The binder covers a patch on the target where two stretches of helix lie side by side, with a short loop leading into one of them. The patch is mixed. Positively charged lysine and arginine side chains stand around a few greasy ones, with polar and acidic residues between them. A good partner therefore has to offer greasy contact and well-placed charge together.

The target is a four helix bundle protein from an unclassified member of Candidatus Naiadarchaeales, and the sequence used may be only one domain of it. The binder is a minibinder of 92 residues. Nothing here was measured in a laboratory: structures and outcomes alike are computed.

Target sequence: MQDYKNLEVYNEAKKLALEIYRITLNFPREEIFGIVQQLRRAALSVGANIAEGSGRKSNSDFLRFLHNSMGSLKEIEHFLVISSELNYLKQIEFMSLHNRLEKVSKMLNSFMQKVAAATNH

Starting binder sequence: DEDIKDEAKKIVKKIFKENGLDLSVLDDDFFKFKEKDLSKVKYSKDFSKKQLKVAYQIYDGFIELIDKNKIILDLNVLSDIAEFLVIKYVPQ

The predicted pose of the binder on its target:
Amino acid sequence: MQDYKNLEVYNEAKKLALEIYRITLNFPREEIFGIVQQLRRAALSVGANIAEGSGRKSNSDFLRFLHNSMGSLKEIEHFLVISSELNYLKQIEFMSLHNRLEKVSKMLNSFMQKVAAATNH
Amino acid sequence: DEDIKDEAKKIVKKIFKENGLDLSVLDDDFFKFKEKDLSKVKYSKDFSKKQLKVAYQIYDGFIELIDKNKIILDLNVLSDIAEFLVIKYVPQ
């Protein structure tokens, strides 16, 4: 893969991270070093692992980092569920974030399959 | 600004039409409201399934609009607007 900035999955991961940064501005101030920090860390990690993996020599290494991105997406899902149950998110706000999370997850899985197929050639 | 407001109005009208809602309830100034009107929106509203669907679609459309135009806004403002419009114009 040439440049990670041209990957659709990277750009969608970036949009998800930005939405998380924007919505967490409205979380209670006591959560700044709690759930806000955890959500933002996990959100940034998705794109960061895609970027780092794209700099590796082998597609096998690339896949390892893409698996880390998938793990971070599961972390985000967990923290969004907790945030919703704590009433930090309106229902429509949770629905928007969850749908974008699902979109990125599906795109990442499809991209990983393409990278795996290229490894077999 | 006014171009973004016009696009936001079109998003609301499109969503109403797609959900079989009567567009005639949306007068020409349906997007006129003050920040204090939004502060009256209560948490924990008991939206019907249709109200929730429409509110979500409006909110998601607004997010896409601000992303496309690279506008940085408080997302609670957008969600408050979406819920306010549904409370006012979408029957339970």
């Amino acid at each position: 893969m040439q440049d990670y900035k041209n990957l659709e999955v990277y750009n969608e991961a970036k949009k998800l991270a930005l939405e998380i940064y924007r919505i967490t501005l409205n979380f209670p101030r006591e959560e700044i070093f709690g759930i806000v920090q955890q959500l933002r860390r996990a959100a940034l990690s998705v794109g960061a692992n895609i970027a780092e993996g794209s700099g590796r020599k082998s597609n096998s290494d690339f896949l390892r980092f893409l698996h880390n991105s998938m793990g971070s997406l599961k972390e985000i899902e967990h923290f969004l569920v907790i945030s919703s149950e704590l009433n930090y998110l309106k229902q429509i706000e949770f629905m928007s974030l969850h749908n974008r999370l699902e979109k990125v997850s599906k795109m990442l899985n499809s991209f990983m399959q393409k990278v795996a197929a290229a490894t077999n050639h | 600004d006014e171009d973004i407001k016009d696009e936001a109005k079109k998003i609301v009208k499109k969503i109403f039409k797609e959900n079989g809602l009567d567009l005639s309830v949306l007068d020409d100034d349906f997007f006129k409201f003050k920040e204090k009107d939004l502060s009256k929106v209560k948490y924990s509203k008991d939206f019907s399934k249709k109200q929730l669907k429409v509110a979500y679609q409006i909110y998601d459309g607004f997010i896409e609009l601000i992303d496309k135009n690279k506008i940085i806004l408080d997302l609670n403002v957008l969600s408050d607007i979406a819920e306010f419009l549904v409370i006012k114009y979408v029957p339970q």

In the starting model, the binder's helices 3 and 4 did the work. On helix 3, L52, A55, Y56 and Y59 lay against the target's Q91, I92, E93, M95 and S96, Y56 also hydrogen-bonded to N99, and D67 formed salt bridges with R22 and R100. On helix 4, L75 sat against R22 and I23, N76 bonded to N26 and E93, S79 bonded to K90 and E93, D80 paired with K90, and E83 rested on I92. In the loop before helix 4, D74 bonded to N26. This design was the first baseline.

## L to Y at position 75

This mutant came out behind the baseline in the prediction. L75, on the binder's helix 4, had nestled against the target's R22 and I23. Y75 touched E19 and R22 instead, giving up greasy I23, and the binder's D67 lost its salt bridge with the target's R100. A likely reason is that the bulkier, more polar tyrosine suited the spot beside I23 less well than compact leucine. The baseline stayed as it was.

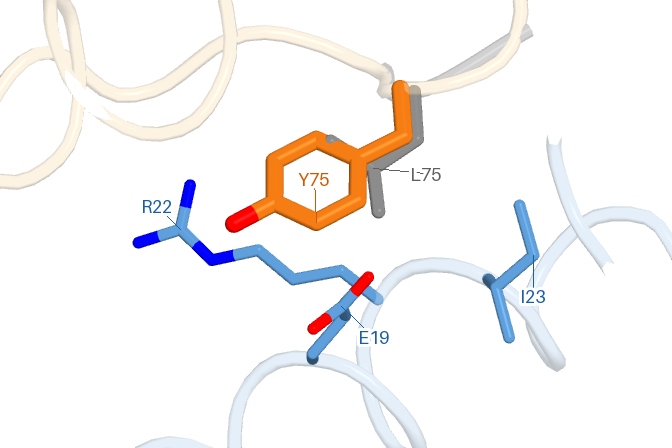
L to Y at position 75, with the old side chain in gray, the new one in orange and the target's E19, R22 and I23 in blue. Each close-up shows one of several predicted models, with close polar atoms joined by dashes; the discussion ignores those that don't recur across predictions.

## D to N at position 74

The prediction put this mutant level with the baseline. Position 74 lies in the binder's loop before helix 4, where D74 hydrogen-bonded to the target's N26. N74 made a hydrogen bond to the same residue. Asparagine is close to aspartate in size but carries no charge, so the charge probably mattered little here. The swap was not carried forward.

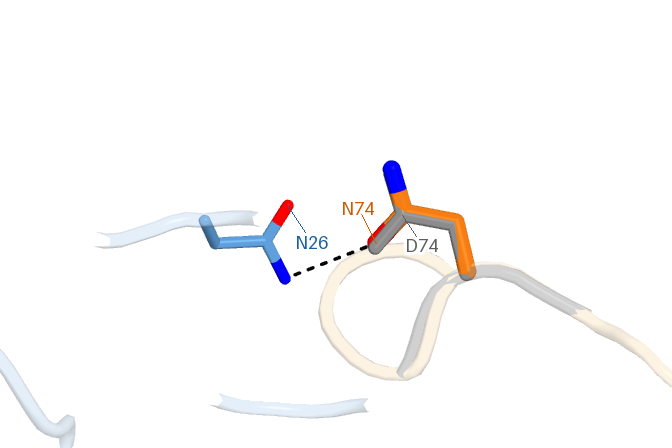
D to N at position 74, beside the target's N26.

## K to N at position 32

Again the prediction showed no real difference. Position 32 is in a binder loop, and neither the lysine nor the asparagine had a steady contact with the target. Trading a long, charged side chain for a short, neutral one probably changed little because it happened away from the interface. The baseline was kept.

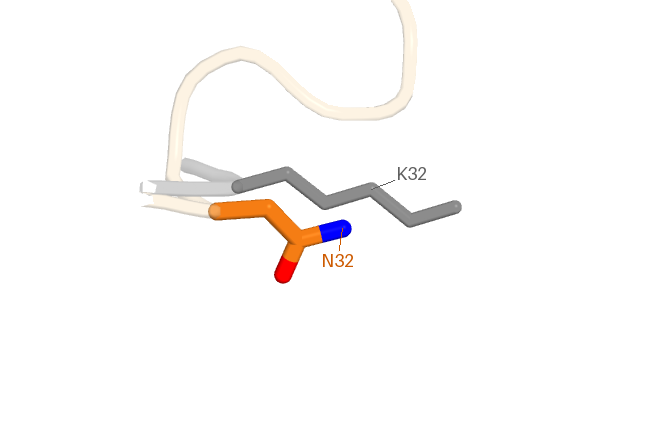
K to N at position 32, with no target residue close enough to be drawn.

## E to D at position 83

Shortening this acid put the mutant behind in the prediction. On helix 4 of the binder, E83 had rested against the target's I92. D83 formed a salt bridge with K90 instead and lost the contact with I92. Nearby, the binder's S79 now bonded to K90 through its backbone rather than its side chain and also touched that lysine, while D67 lost its salt bridge with R100. The shorter side chain kept the negative charge, so the lost reach toward I92 may be what hurt. The baseline did not change.

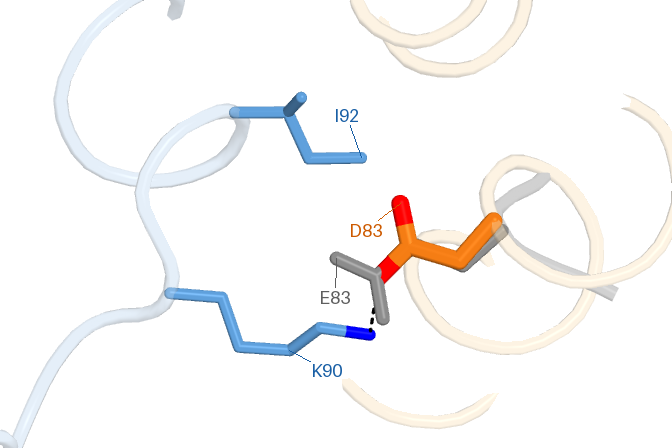
E to D at position 83, near the target's K90 and I92.

## N to S at position 76, with S to E at position 79

This double mutant came out far behind in the prediction. Both positions are on the binder's helix 4. N76 had bonded to the target's N26 and E93 and lain against N26; S79 had bonded to K90 and E93 and touched I92 and E93. With both swaps in place, the model could no longer dock the binder with any confidence, so the new contacts can't be read. The glutamate did bring a negative charge close to the target's own E93, a possible source of repulsion, but the swaps came together and neither can be blamed alone. The baseline stood.

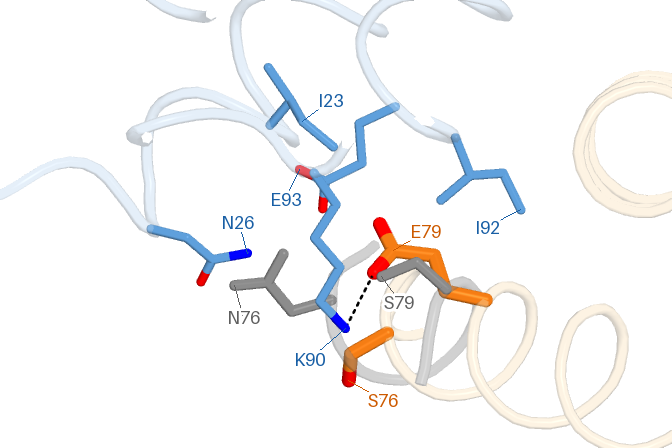
N to S at position 76 and S to E at position 79, around the target's I23, N26, K90, I92 and E93.

## I to N at position 72

This mutant came out ahead in the prediction and became the new baseline. Position 72 is in the binder's loop before helix 4. I72 had no steady contact with the target, and N72 only brushed R22. So slight a touch does not explain the gain. One possibility is that a polar side chain simply suited an exposed loop better than a greasy one.

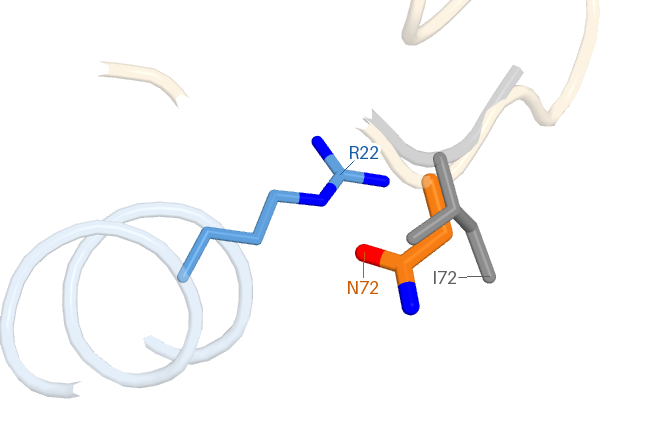
I to N at position 72, near the target's R22.

## E to I at position 83

Measured against the baseline carrying N72, this mutant fell behind in the prediction. E83 now touched both K90 and I92 of the target, and I83 touched the same pair. Elsewhere, the binder's N76 lost its hydrogen bond to E93. Since the direct contacts survived, the likelier cost was the loss of a negative charge beside positive K90. The baseline kept its glutamate.

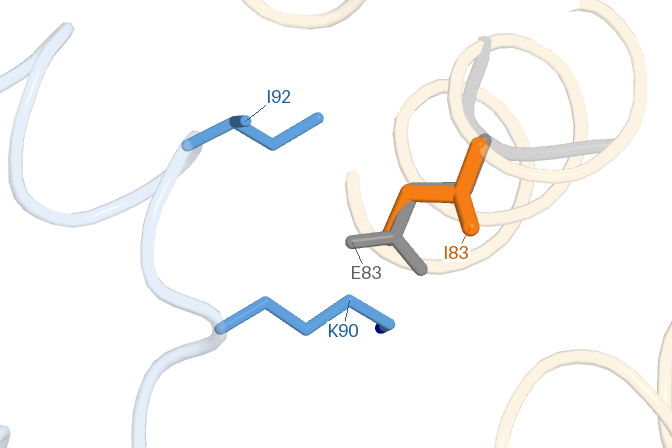
E to I at position 83, beside the target's K90 and I92.

## Y to F at position 59

Removing this hydroxyl left the mutant behind in the prediction. Y59, on the binder's helix 3, lay against the target's I92, E93 and S96, and F59 covered the same three residues. The one listed loss was elsewhere, where the binder's N76 no longer bonded to N26. The contacts at position 59 do not explain the result; all that can be said is that the ring stayed and its polar group went. Tyrosine remained in the baseline.

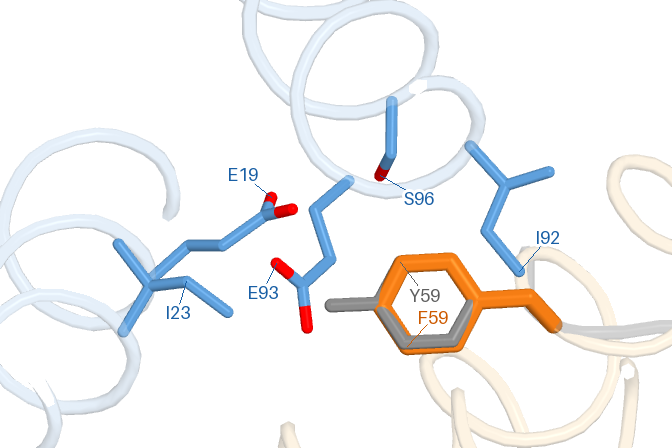
Y to F at position 59, among the target's E19, I23, I92, E93 and S96.

## A to M at position 8, with D to Q at position 60

The pair came out about even with the baseline in the prediction. Position 8, on the binder's helix 1, had no steady target contact before or after. On helix 3, D60 had only grazed the target's S96, whereas Q60 lay against it and hydrogen-bonded to it. Meanwhile, the binder's Y56 lost its bond to N99 and N76 lost its bond to N26. The gain and the losses may have offset each other, though the paired swaps can't be separated. Neither was carried forward.

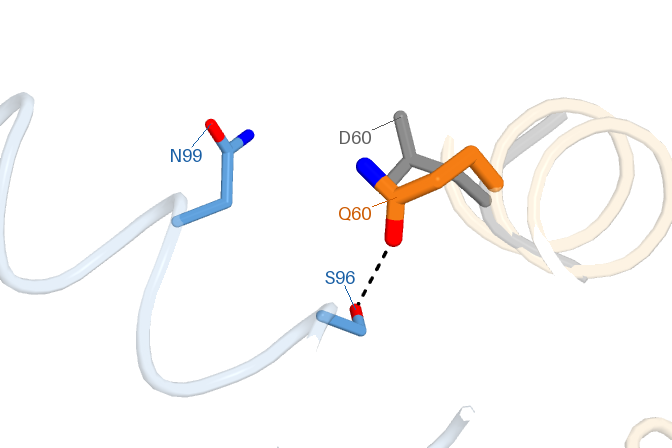
D to Q at position 60, near the target's S96 and N99.

## D to Y at position 80

This mutant came out behind in the prediction. D80, on the binder's helix 4, had formed a salt bridge with the target's K90. Y80 merely skimmed that lysine. Tyrosine has no negative charge to pair with a positive one, which probably accounts for the loss. The baseline kept D80.

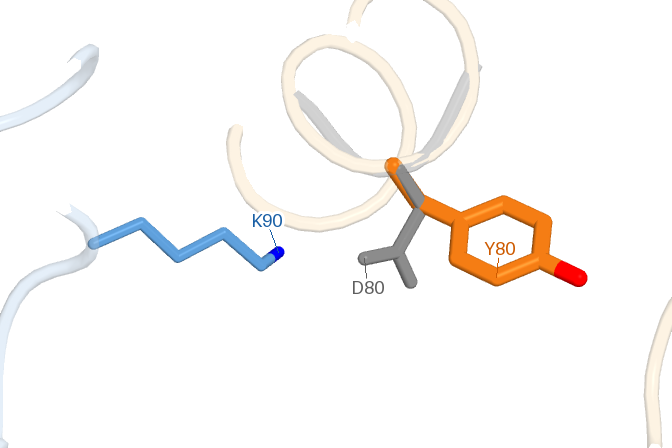
D to Y at position 80, next to the target's K90.

## E to Y at position 83

Here the mutant trailed the baseline by a wide margin in the prediction. Y83 kept the glutamate's contacts with the target's K90 and I92, and its side chain even added a hydrogen bond to the backbone of Q91. The contact list alone would not have suggested so large a drop. As with isoleucine at this position, the negative charge near K90 was gone, which may be part of the reason. The baseline was unchanged.

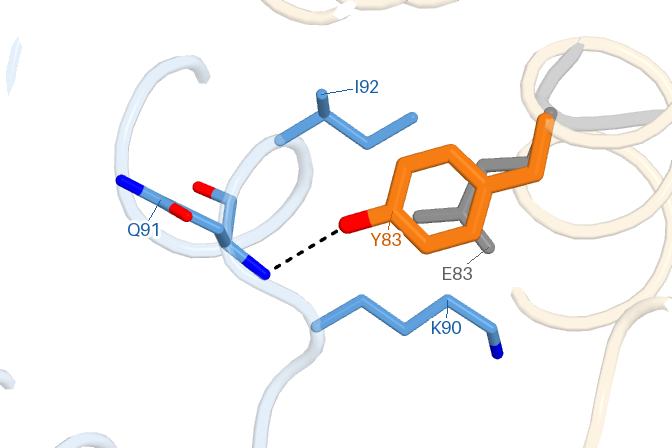
E to Y at position 83, near the target's K90, Q91 and I92.

## D to E at position 3, with D to K at position 6

This double mutant came out ahead in the prediction, and both swaps joined N72 in the new baseline. Both positions are on the binder's helix 1, and none of the old or new side chains had a steady target contact. Farther away, the binder's I66 now lay against R22 and D67 against K15. D67 lost its salt bridge with R22 but kept the one with R100, while D74 and N76 lost their hydrogen bonds to N26. These mixed changes do not explain the gain, and neither swap can claim it alone.

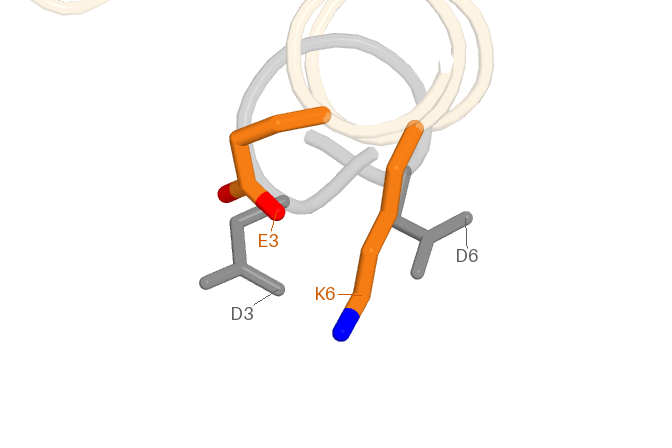
D to E at position 3 and D to K at position 6, with no target residue close enough to be drawn.

## L to F at position 75

Against the updated baseline, this mutant came out far behind in the prediction. F75 kept the leucine's contacts with the target's R22 and I23 and added E19. Around it, D60 gained a salt bridge with R100, L73 a backbone hydrogen bond to R22, and D74 a hydrogen bond to N26. Against that, I66 lost R22, and D67 lost both K15 and its salt bridge with R100. Phenylalanine is greasy like leucine, so its larger, flat ring may have been the problem. The baseline kept L75.

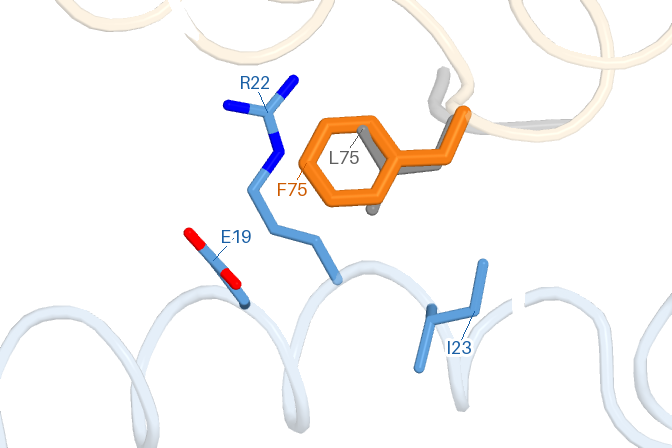
L to F at position 75, against the target's E19, R22 and I23.

## D to G at position 67

This mutant came out behind in the prediction. D67, on the binder's helix 3, had touched the target's K15 and formed a salt bridge with R100; G67 had no steady contact. The binder's D60 and E64 both took up salt bridges with R100, and Y56 now lay against N99, but I66 lost R22 and E83 lost K90. Glycine has no side chain to offer a charge, and the neighboring acids apparently did not make up for it. D67 stayed in the baseline.

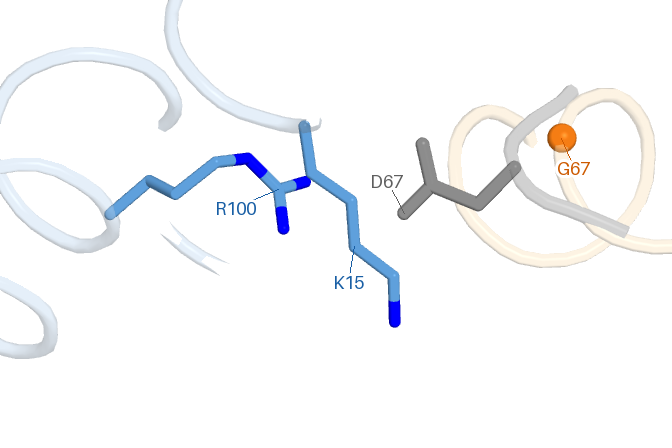
D to G at position 67, near the target's K15 and R100.

## Y to P at position 43

The prediction could not separate this mutant from the baseline. Position 43 is on the binder's helix 2, where neither residue had a steady target contact. Proline often disturbs a helix, yet no cost showed here, perhaps because the position is away from the interface. The baseline kept its tyrosine.

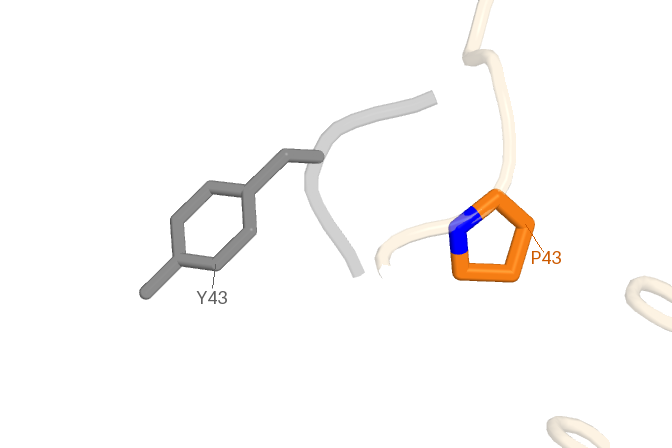
Y to P at position 43, with the old binder laid onto the new pose and no target residue close enough to be drawn.

## N to A at position 76, with E to T at position 83

The two swaps together came out far behind in the prediction. On the binder's helix 4, N76 had lain against the target's N26, and E83 against K90 and I92. The model found no trustworthy placement for the double mutant, so its contacts can't be compared. Both swaps removed polar or charged groups facing the target, which may have weakened the docking, but their effects can't be told apart. The baseline held.

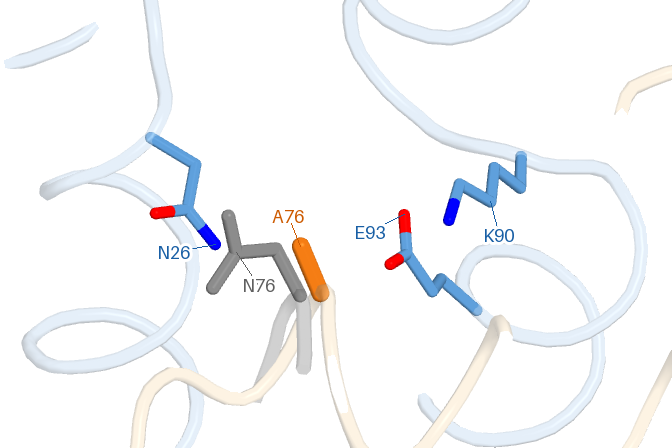
N to A at position 76, around the target's N26, K90 and E93.

## Q to E at position 57, with I to V at position 63

This pair finished roughly level with the baseline in the prediction. Both positions are on the binder's helix 3. Position 57 had no steady target contact with either residue. I63 had only grazed E19, S96 and R100, while V63 settled against E19. The binder's D67 gained a salt bridge with R22 but lost K15, I71 gained a backbone hydrogen bond to R22, D74 gained a hydrogen bond to N26, and E83 lost K90. Isoleucine and valine are similar greasy side chains, which fits the small effect. Neither swap was kept.

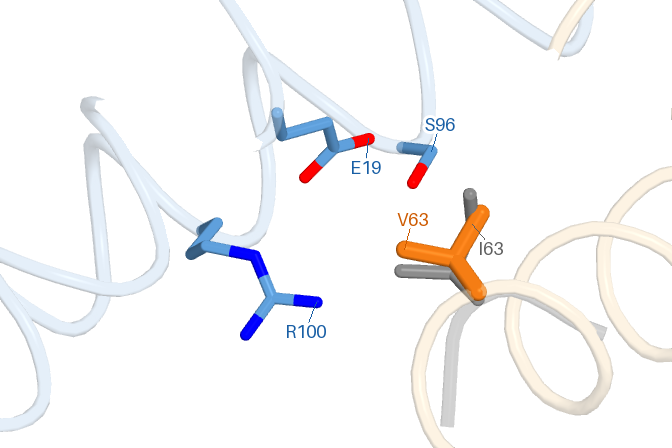
I to V at position 63, near the target's E19, S96 and R100.

## I to N at position 66

This mutant came out far behind in the prediction. I66, on the binder's helix 3, had rested against the target's R22, and N66 had no steady contact. The binder's D67 gained a salt bridge with R22 but lost K15 and its salt bridge with R100. Asparagine is smaller and more polar than isoleucine, so the lost greasy bulk is a plausible cause. I66 stayed in the baseline.

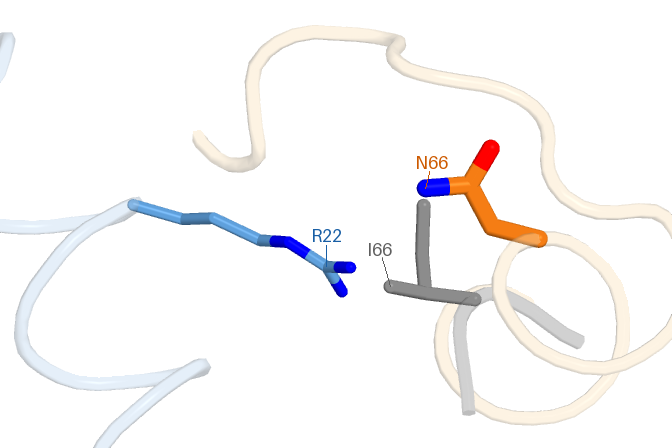
I to N at position 66, beside the target's R22.

## Y to F at position 59, on the newer baseline

The swap was repeated with E3, K6 and N72 present, and this time it came out far behind in the prediction. F59 again covered the target's I92, E93 and S96, just as Y59 had. Elsewhere, D67 gained a salt bridge with R22, D74 a hydrogen bond to N26, and N76 one to E93, while I66 lost R22, D67 lost K15, and S79 lost its contact with K90. The contacts still do not show why the hydroxyl mattered, but its removal was costly in both backgrounds. The baseline kept Y59.

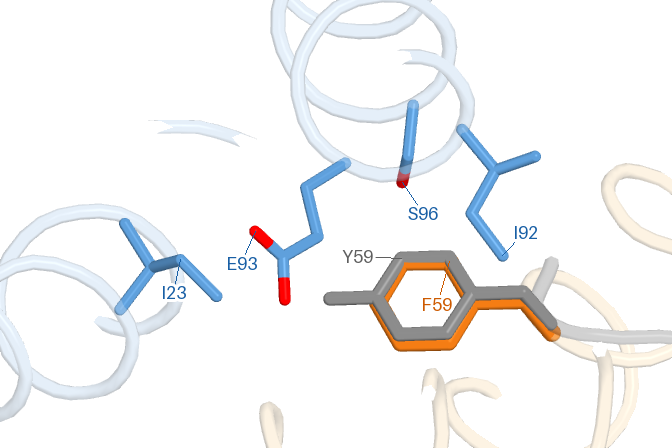
Y to F at position 59, near the target's I23, I92, E93 and S96.

## The overall best

The overall best was the last baseline: the starting design with D to E at position 3, D to K at position 6 and I to N at position 72. It came out ahead of the start in the prediction, with a confidently modelled interface.

Final binder sequence: DEEIKKEAKKIVKKIFKENGLDLSVLDDDFFKFKEKDLSKVKYSKDFSKKQLKVAYQIYDGFIELIDKNKINLDLNVLSDIAEFLVIKYVPQ

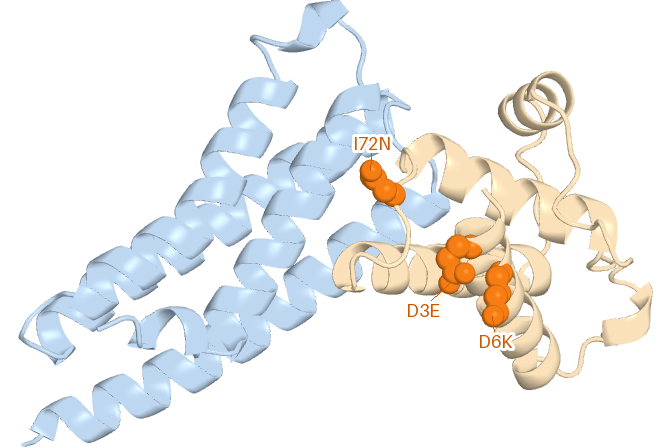
The whole final complex, with the target in pale blue, the binder in pale orange and the side chains that differ from the start, at positions 3, 6 and 72, as orange spheres.

## What this target wants from a binder

The predictions favored a binder whose helices 3 and 4 bring greasy side chains and acids to the target together. Around the target's I92, they favored tyrosine at position 59: phenylalanine kept the contacts but lost ground both times. L52, A55 and Y56 also lined this area in the final model, but were never swapped.

Near the target's R22, the predictions favored compact, greasy side chains: leucine at position 75 rather than tyrosine or phenylalanine, and isoleucine at 66 rather than asparagine.

Acids suited the target's positive residues. D80 faced K90, and D67 faced K15 and R100; replacing either with an uncharged residue was predicted to cost. At position 83, glutamate was favored over aspartate, isoleucine and tyrosine, which suggests that both its length and its charge counted. Threonine there was tried only alongside a swap at 76, so its own effect is unknown.

N76 and S79 are best left alone as a precaution, since they were changed only in pairs that failed badly. Position 74 looked more tolerant, accepting asparagine in place of aspartate.

Away from the contacts, K32 and Y43 could be swapped with little predicted effect. Yet such positions were not always neutral: N72 helped, as did E3 and K6 together, for reasons the contacts do not show. What the predictions warned against most clearly was putting an aromatic ring at 75 or 83, or stripping the acids that face the target's lysines and arginines. A longer contact list was no guarantee of a better design.